# Nanobody side chains against an ArsD family protein

The target is a Romboutsia protein of the ArsD family of arsenic metallochaperones, and the sequence here may cover just one domain.

Target sequence: MKKMKIFESAECTVEQTPGAKKDLELMRVHIILSTLRSNGIDVERYNIVYDKSPFIENKKVYMILEDDGIESLPIIVIDDEVVMVGRYPSRGEFAKLLGISKNILINKQNNGILRYLDM

Starting binder, a 126-residue nanobody: QVQLQESGGGLVQAGGSLRLSCAASGSLISFNVGGWYRQAPGKEREFVAGIRILGSALYADSVKGRFTISRDNAKNTVYLQMNSLKPEDTAVYYCAVYKRRPSIGGLSDESIYSYWGQGTQVTVSS

Backbone model:
């Protein structure tokens, strides 16, 4: 099973008020990651405000942040390889990067909202 | 948009310590660079210390080993711990921050800082 790690900025807290384009992206990501976790798929999230040590200990992540700054977040890592910088994967990209069927990301309660948010 | 509030200045005897704080208000953001400058009467403003988001720091030679810059991203605050203070450290201390990516010019390049505080007075008596 591939291990995904997502290194994120302070703006990804659940306390953020929805309504901006960034908030809609974070809601989409939250729904996708909740669905993955319900299916036993291991995704770790690190927040630069609260989880500073993982950012320093991963040399690839550290160098990206030192060179390019906060705008390089989020950084997506799978099995120690950086696979995406500066944005979250789409639903289809999550499935491809993890090597899983898109059907795992379909939940009858969430399907309509995820199709909307993928726009 | 962003407002910076310095605190922690005051009068201290030579050899003493002070800790300056610079709290950012407005929107919830992480700053890529935070810095401290100082200006003594009749002198040009000079770089004291700068820090990047993950903690790499640069110091003016005159303060190395005595001053430590740090940041607390949860509180959106930059700090300057000043130890072994000397009368020549007497100045108005200004904090500055920069939201965008660091420039090639490094942390001591005054032009990289987009937001500046109003300053806090530090007076070191002999």
């Amino acid at each position: 099973m591939k291990k995904m790690k997502i290194f994120e900025s302070a703006e990804c807290t659940v306390e953020q008020t929805p309504g901006a384009k960034k908030d809609l992206e974070l809601m989409r990501v939250h729904i996708i990651l909740s669905t993955l976790r319900s299916n036993g798929i291991d995704v770790e999230r690190y927040n630069i405000v609260y989880d500073k040590s993982p950012f320093i200990e991963n040399k690839k992540v550290y160098m990206i942040l030192e060179d390019d700054g906060i705008e390089s977040l989020p950084i997506i890592v799978i099995d120690d390889e950086v696979v995406m910088v500066g944005r979250y994967p789409s639903r289809g990209e999550f499935a491809k990067l993890l090597g899983i069927s898109k059907n795992i990301l379909i939940n009858k309660q969430n399907n309509g909202i995820l199709r909307y948010l993928d726009m | 948009q962003v407002q910076l509030q310095e605190s922690g200045g005051g009068l201290v005897q030579a050899g003493g310590s002070l800790r300056l704080s610079c709290a950012a208000s407005g929107s919830l953001i992480s700053f890529n660079v935070g810095g401290w400058y100082r200006q003594a009467p009749g002198k040009e403003r000079e770089f004291v210390a700068g820090i990047r988001i993950l903690g790499s720091a640069l110091y003016a030679d005159s303060v190395k080993g005595r001053f430590t810059i740090s940041r607390d991203n949860a509180k959106n605050t930059v700090y300057l711990q000043m130890n072994s203070l000397k009368p020549e450290d007497t100045a108005v201390y200004y904090c500055a921050v920069y939201k965008r990516r660091p420039s090639i010019g490094g942390l001591s390049d005054e032009s990289i800082y987009s937001y500046w505080g109003q300053g806090t007075q530090v007076t070191v008596s002999s």

The site combines a helical region of the target, including F55, Y62, L65, E66, D68 and I70, with neighbouring loops. It offers both hydrophobic patches and exposed acids. Numbering is sequential along each chain, with no antibody scheme. All structures and effects of replacements below are computed, not measured.

Every replacement is in the binder. Each candidate is compared with the reference, meaning the best design so far.

## Contacts around the target's helices

N32->L + L54->V + R101->N is predicted to bind more weakly than the starting design. In the reference, binder N32 hydrogen-bonds to the backbone of target I70, and binder R101 forms a salt bridge with target D68. Binder L54 lies against the target's I48, K52, F55, Y62 and L65. The replacements remove a polar group, shorten a hydrophobic side chain and drop a charge. Any could matter, and the candidate has no reliable pose to tell them apart.

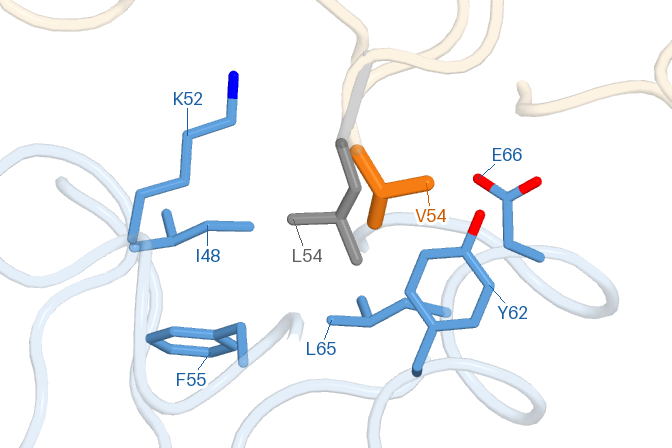
L54->V, laid onto the earlier pose near target I48, F55, Y62 and L65, with the old side chain gray, the new one orange and target residues blue. In every panel, a dashed line is a polar contact in that particular model; only those that persist from model to model count as bonds in the text.

S27->L + R101->K is predicted to destabilize the complex. Binder S27 has no lasting target contact, while R101 meets both the side chain and backbone of target D68. Lysine keeps the charge but offers fewer hydrogen-bond donors. Its placement is uncertain, however, and neither replacement can be blamed alone.

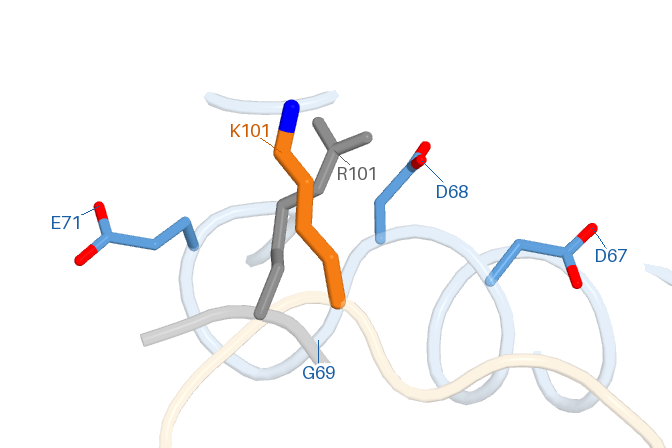
R101->K beside target D67, D68, G69 and E71.

R52->K + S56->T + R101->K is predicted to bind more tightly and becomes the reference. Binder K52 and K101 still rest against target E66 and D68, respectively, though without the arginines' salt bridges in this model. Binder T56 keeps serine's hydrogen bond to target E66 and adds one to Y62. The backbones of binder L54 and T56 now bond to E66 too. A better-seated CDR2 loop may explain the gain, but the credit belongs to the trio.

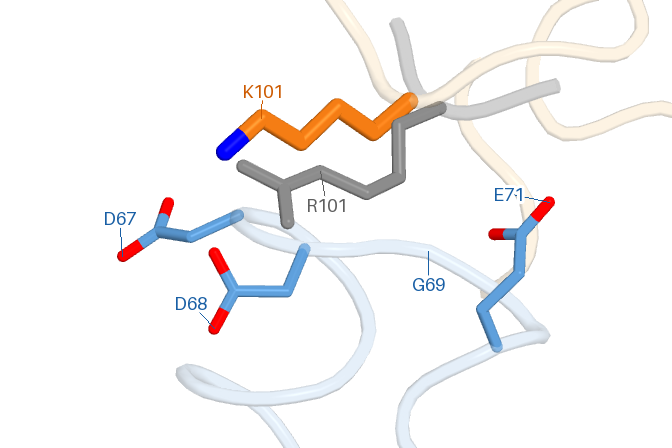
R101->K with target D67, D68, G69 and E71 drawn.

With I53->L + T56->Y, predicted binding is weaker. Binder I53 touches target I48, L65 and I70, and its backbone bonds to E66. Leucine branches at a different carbon, while tyrosine puts its hydroxyl much farther out than threonine does. Either could disturb the fit, although no dependable pose emerges.

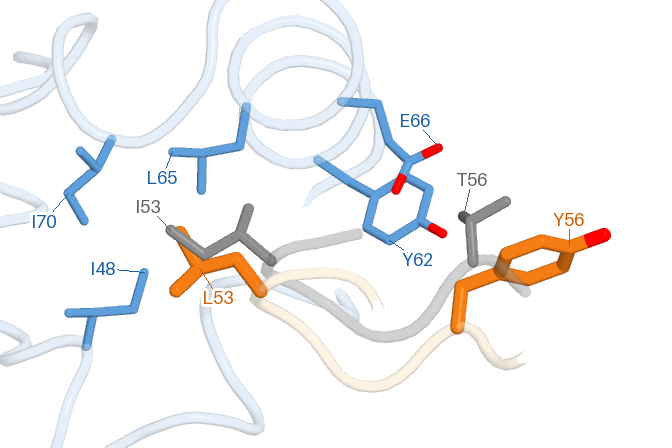
I53->L + T56->Y near target I48, Y62, L65, E66 and I70.

I53->W + T56->M is predicted to destabilize the complex greatly. Tryptophan brings a large ring system to the hydrophobic patch, and methionine lacks the hydroxyl that binder T56 offers target Y62 and E66. Crowding and lost hydrogen bonds are plausible causes, but the model cannot place this candidate with confidence.

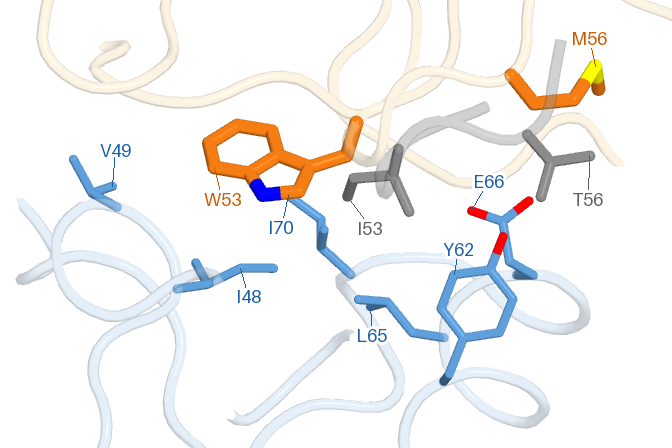
I53->W + T56->M among target I48, V49, Y62, L65, E66 and I70.

## CDR1 at the edge of the site

L28->V is predicted to stabilize the complex and is carried forward. Binder L28 has no persistent contact, whereas the shorter valine rests against target E11. In CDR3, binder P102 also gains contact with target D67 and D68. Since this is a single replacement, the distant change suggests that the binder settles a little differently as a whole.

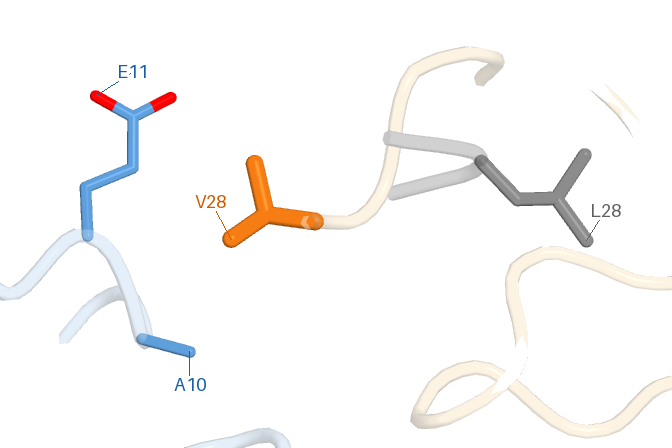
L28->V near target A10 and E11, with the old binder laid onto the new pose.

## CDR2 and the surface around target E66

K52->R is predicted to bind far more weakly. Binder K52 lies against target E66, and restoring arginine leaves no well-defined pose. The contacts don't explain this, because arginine forms a salt bridge there in the starting design. The preference for lysine may depend on the other replacements now present.

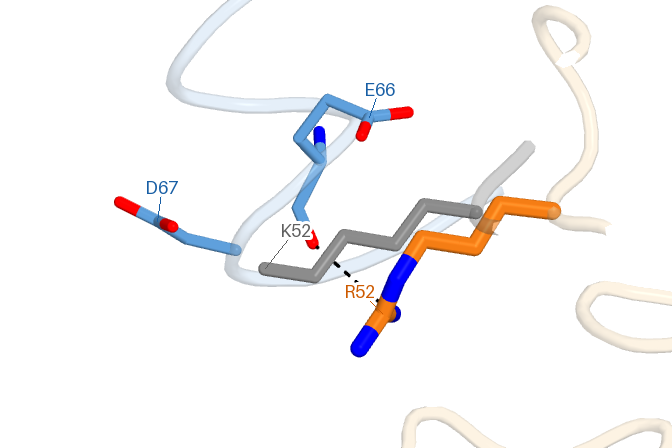
K52->R beside target E66 and D67.

For I53->L + G55->P + T56->V, the prediction is a much less stable complex. Binder G55 only grazes target Y62 and E66, but it sits in the stretch whose backbone bonds to E66. Proline restricts that backbone and removes an amide hydrogen. Valine keeps threonine's shape without its hydroxyl, and leucine reshapes the contact with target I48, L65 and I70. With the pose unresolved, these effects cannot be separated.

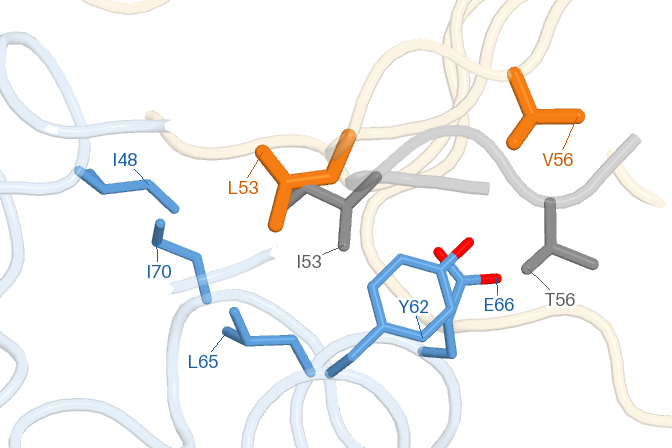
I53->L + T56->V near target I48, Y62, L65, E66 and I70.

L54->P + K101->R + P102->R is also predicted to bind far more weakly, with no convincing pose. Binder L54 covers target I48, F55, Y62 and L65 and bonds to E66 through its backbone. Proline could compromise both roles. In this reference, binder K101 forms a salt bridge with target D68, and P102 touches D67 and D68. Arginines might seem to suit those acids, but they do not rescue this combination.

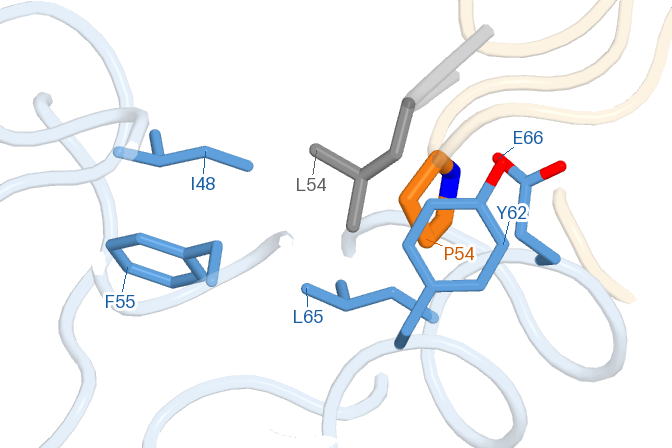
L54->P laid onto the earlier pose, near target I48, F55, Y62, L65 and E66.

A large destabilization is predicted for N32->Y + I53->H + T56->I. The small amide of binder N32 bonds to target E71 and the backbone of I70, a geometry tyrosine is unlikely to copy. Histidine brings polarity to the patch around target L65, and isoleucine removes the hydroxyl facing E66. All look like mismatches, though the candidate's orientation is too uncertain to confirm any.

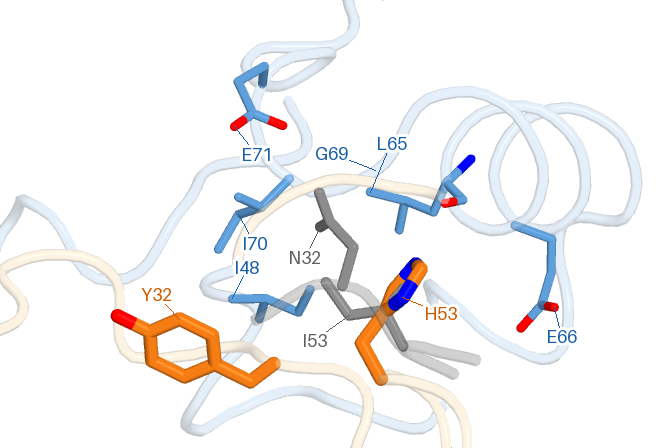
N32->Y + I53->H near target I48, L65, E66, G69, I70 and E71.

## Where CDR1 and CDR2 meet the target

S30->I + Y98->E is predicted to bind more tightly, making it the new reference. Binder S30 has no regular contact, but isoleucine reaches target V49 and I70. Binder position 98 makes no steady contact before or after, and P102 loses touch with target D68. Added hydrophobic packing at position 30 is the likeliest explanation, although an indirect effect of E98 remains possible.

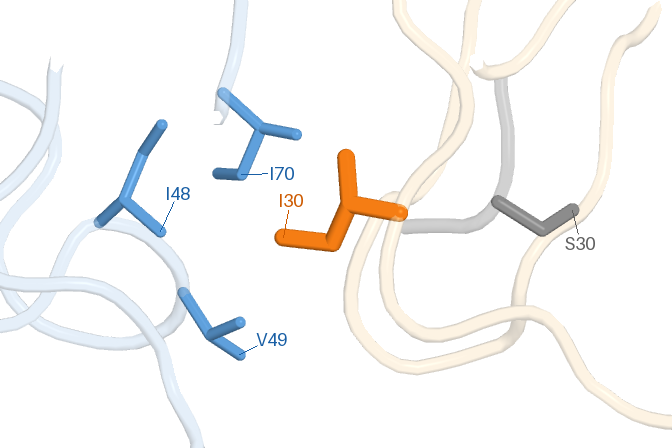
S30->I beside target I48, V49 and I70.

T56->Y alone is predicted to destabilize the complex sharply. Threonine's hydrogen bonds to target Y62 and E66 give way to a glancing contact. Binder I53 and L54 also lose their backbone bonds to E66, and L54 stops packing against it. This suggests that a small hydroxyl side chain lets the whole loop sit close, which fits the poor predictions for candidates carrying methionine, valine or isoleucine here.

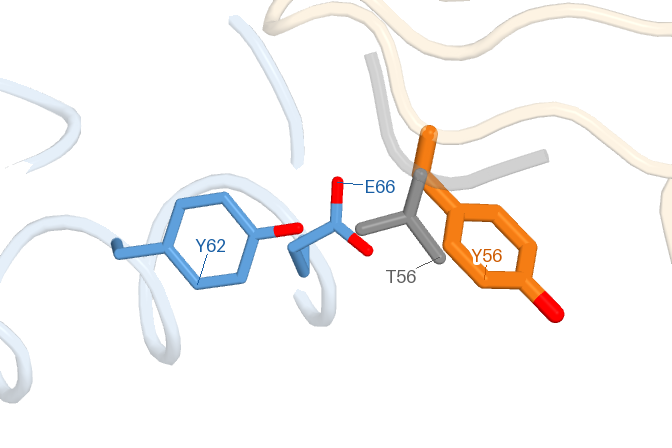
T56->Y beside target Y62 and E66.

I29->D leaves predicted binding essentially unchanged, so the reference stays. Binder I29 has no consistent contact, and the aspartate lands near the like charge of target E11. Meanwhile, binder P102 regains contact with target D68. A small repulsion and a small packing gain may cancel.

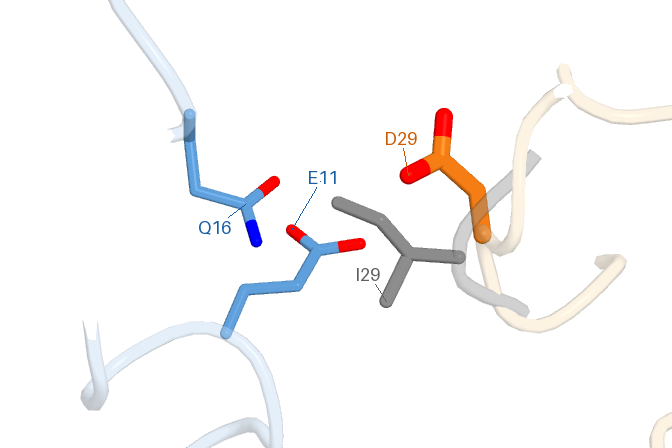
I29->D near target E11 and Q16.

L54->R + T56->L + K99->H is predicted to bind much more weakly and yields no trustworthy pose. Arginine puts a charge where binder L54 meets the hydrophobic patch around target F55 and L65. Leucine cannot make the side-chain hydrogen bonds of binder T56. Binder K99 only brushes target I70, so the CDR2 replacements are the stronger suspects.

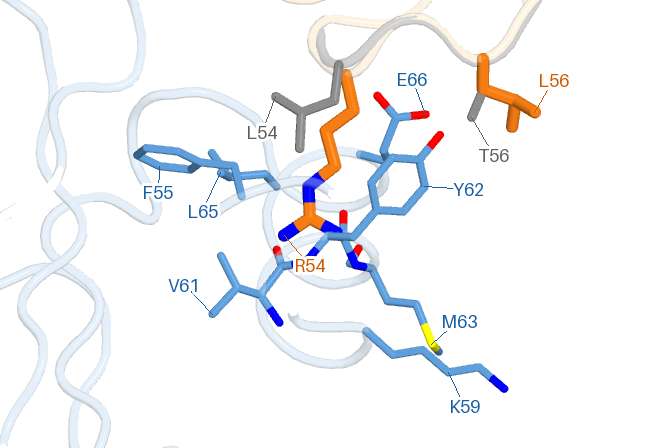
L54->R + T56->L laid onto the earlier pose, near target F55, Y62, L65 and E66.

## The target's S9 loop and the binder's periphery

S27->L + I29->D + I104->N is predicted to stabilize the complex, and all three are kept. This time binder D29 hydrogen-bonds to target S9 and lies against I70, while binder I30 gains contact with target I48. Binder positions 27 and 104 have no sustained contact in either form. Since I29->D alone makes no appreciable difference, one or both companions may help position the aspartate indirectly.

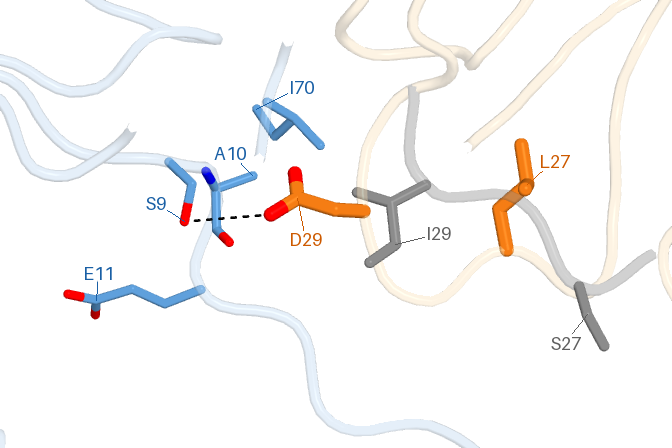
S27->L + I29->D with target S9, A10, E11 and I70.

With D29->L, the binder is predicted to bind far more weakly. Leucine still touches target I70 but cannot form the hydrogen bond to S9, which is the likely cost. Earlier references tolerate isoleucine here, so the value of aspartate seems specific to this arrangement of CDR1.

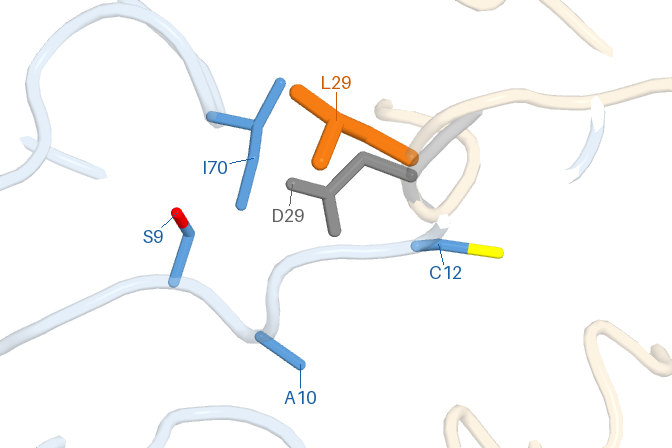
D29->L near target S9, A10, C12 and I70.

E110->A + I112->K + S114->D is predicted to leave the complex about as stable, and is not adopted. None of these CDR3 positions holds a target contact before or after. Binder K101 loses its packing and salt bridge with target D68 at no evident cost, suggesting that this contact is not essential.

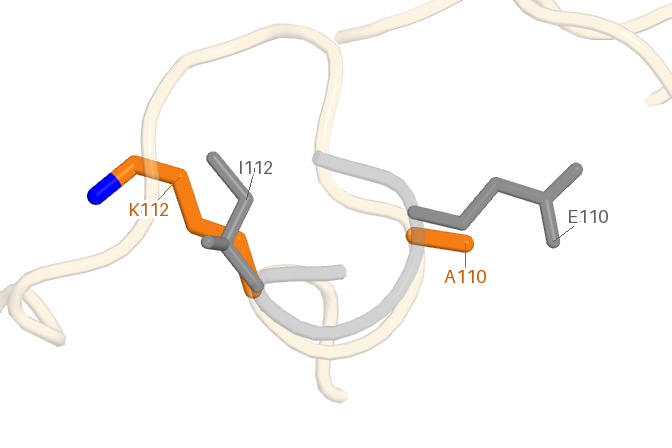
E110->A + I112->K, with no target residue close enough to be drawn.

## What this target wants from a binder

The best design carries S27->L + L28->V + I29->D + S30->I + R52->K + S56->T + Y98->E + R101->K + I104->N. It is predicted to bind far more tightly than the start, with a confidently modelled interface.

Final sequence: QVQLQESGGGLVQAGGSLRLSCAASGLVDIFNVGGWYRQAPGKEREFVAGIKILGTALYADSVKGRFTISRDNAKNTVYLQMNSLKPEDTAVYYCAVEKRKPSNGGLSDESIYSYWGQGTQVTVSS

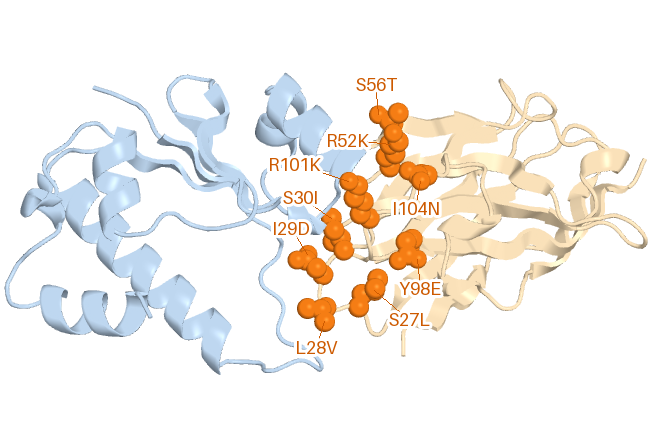
The whole final complex, with the target pale blue, the binder pale orange and side chains that differ from the start as orange spheres.

The predictions favor a CDR2 that sits close around target E66. Binder I53 and L54 supply medium-sized aliphatic side chains for the patch formed by target I48, F55, Y62, L65 and I70, and their backbones, with that of G55, bond to E66. Binder position 56 favors a small hydroxyl side chain, here threonine, for target Y62 and E66. At binder position 52, lysine is preferred to arginine in this setting.

In CDR1, the predictions favor a compact V28, which ends up against target Q16, and a hydrophobic I30 against target I48 and I70. Binder D29 supplies a hydrogen bond to target S9, and N32 one to the backbone of target I70. In CDR3, K101 complements target D68, though that salt bridge appears dispensable.

The clearest things to avoid in this design are tyrosine at binder position 56, arginine at 52 and leucine at 29, each predicted to weaken binding greatly on its own. Prolines in CDR2, rings at 53, a charge at 54 and nonpolar side chains at 56 also look unfavorable, though that evidence comes only from combined replacements.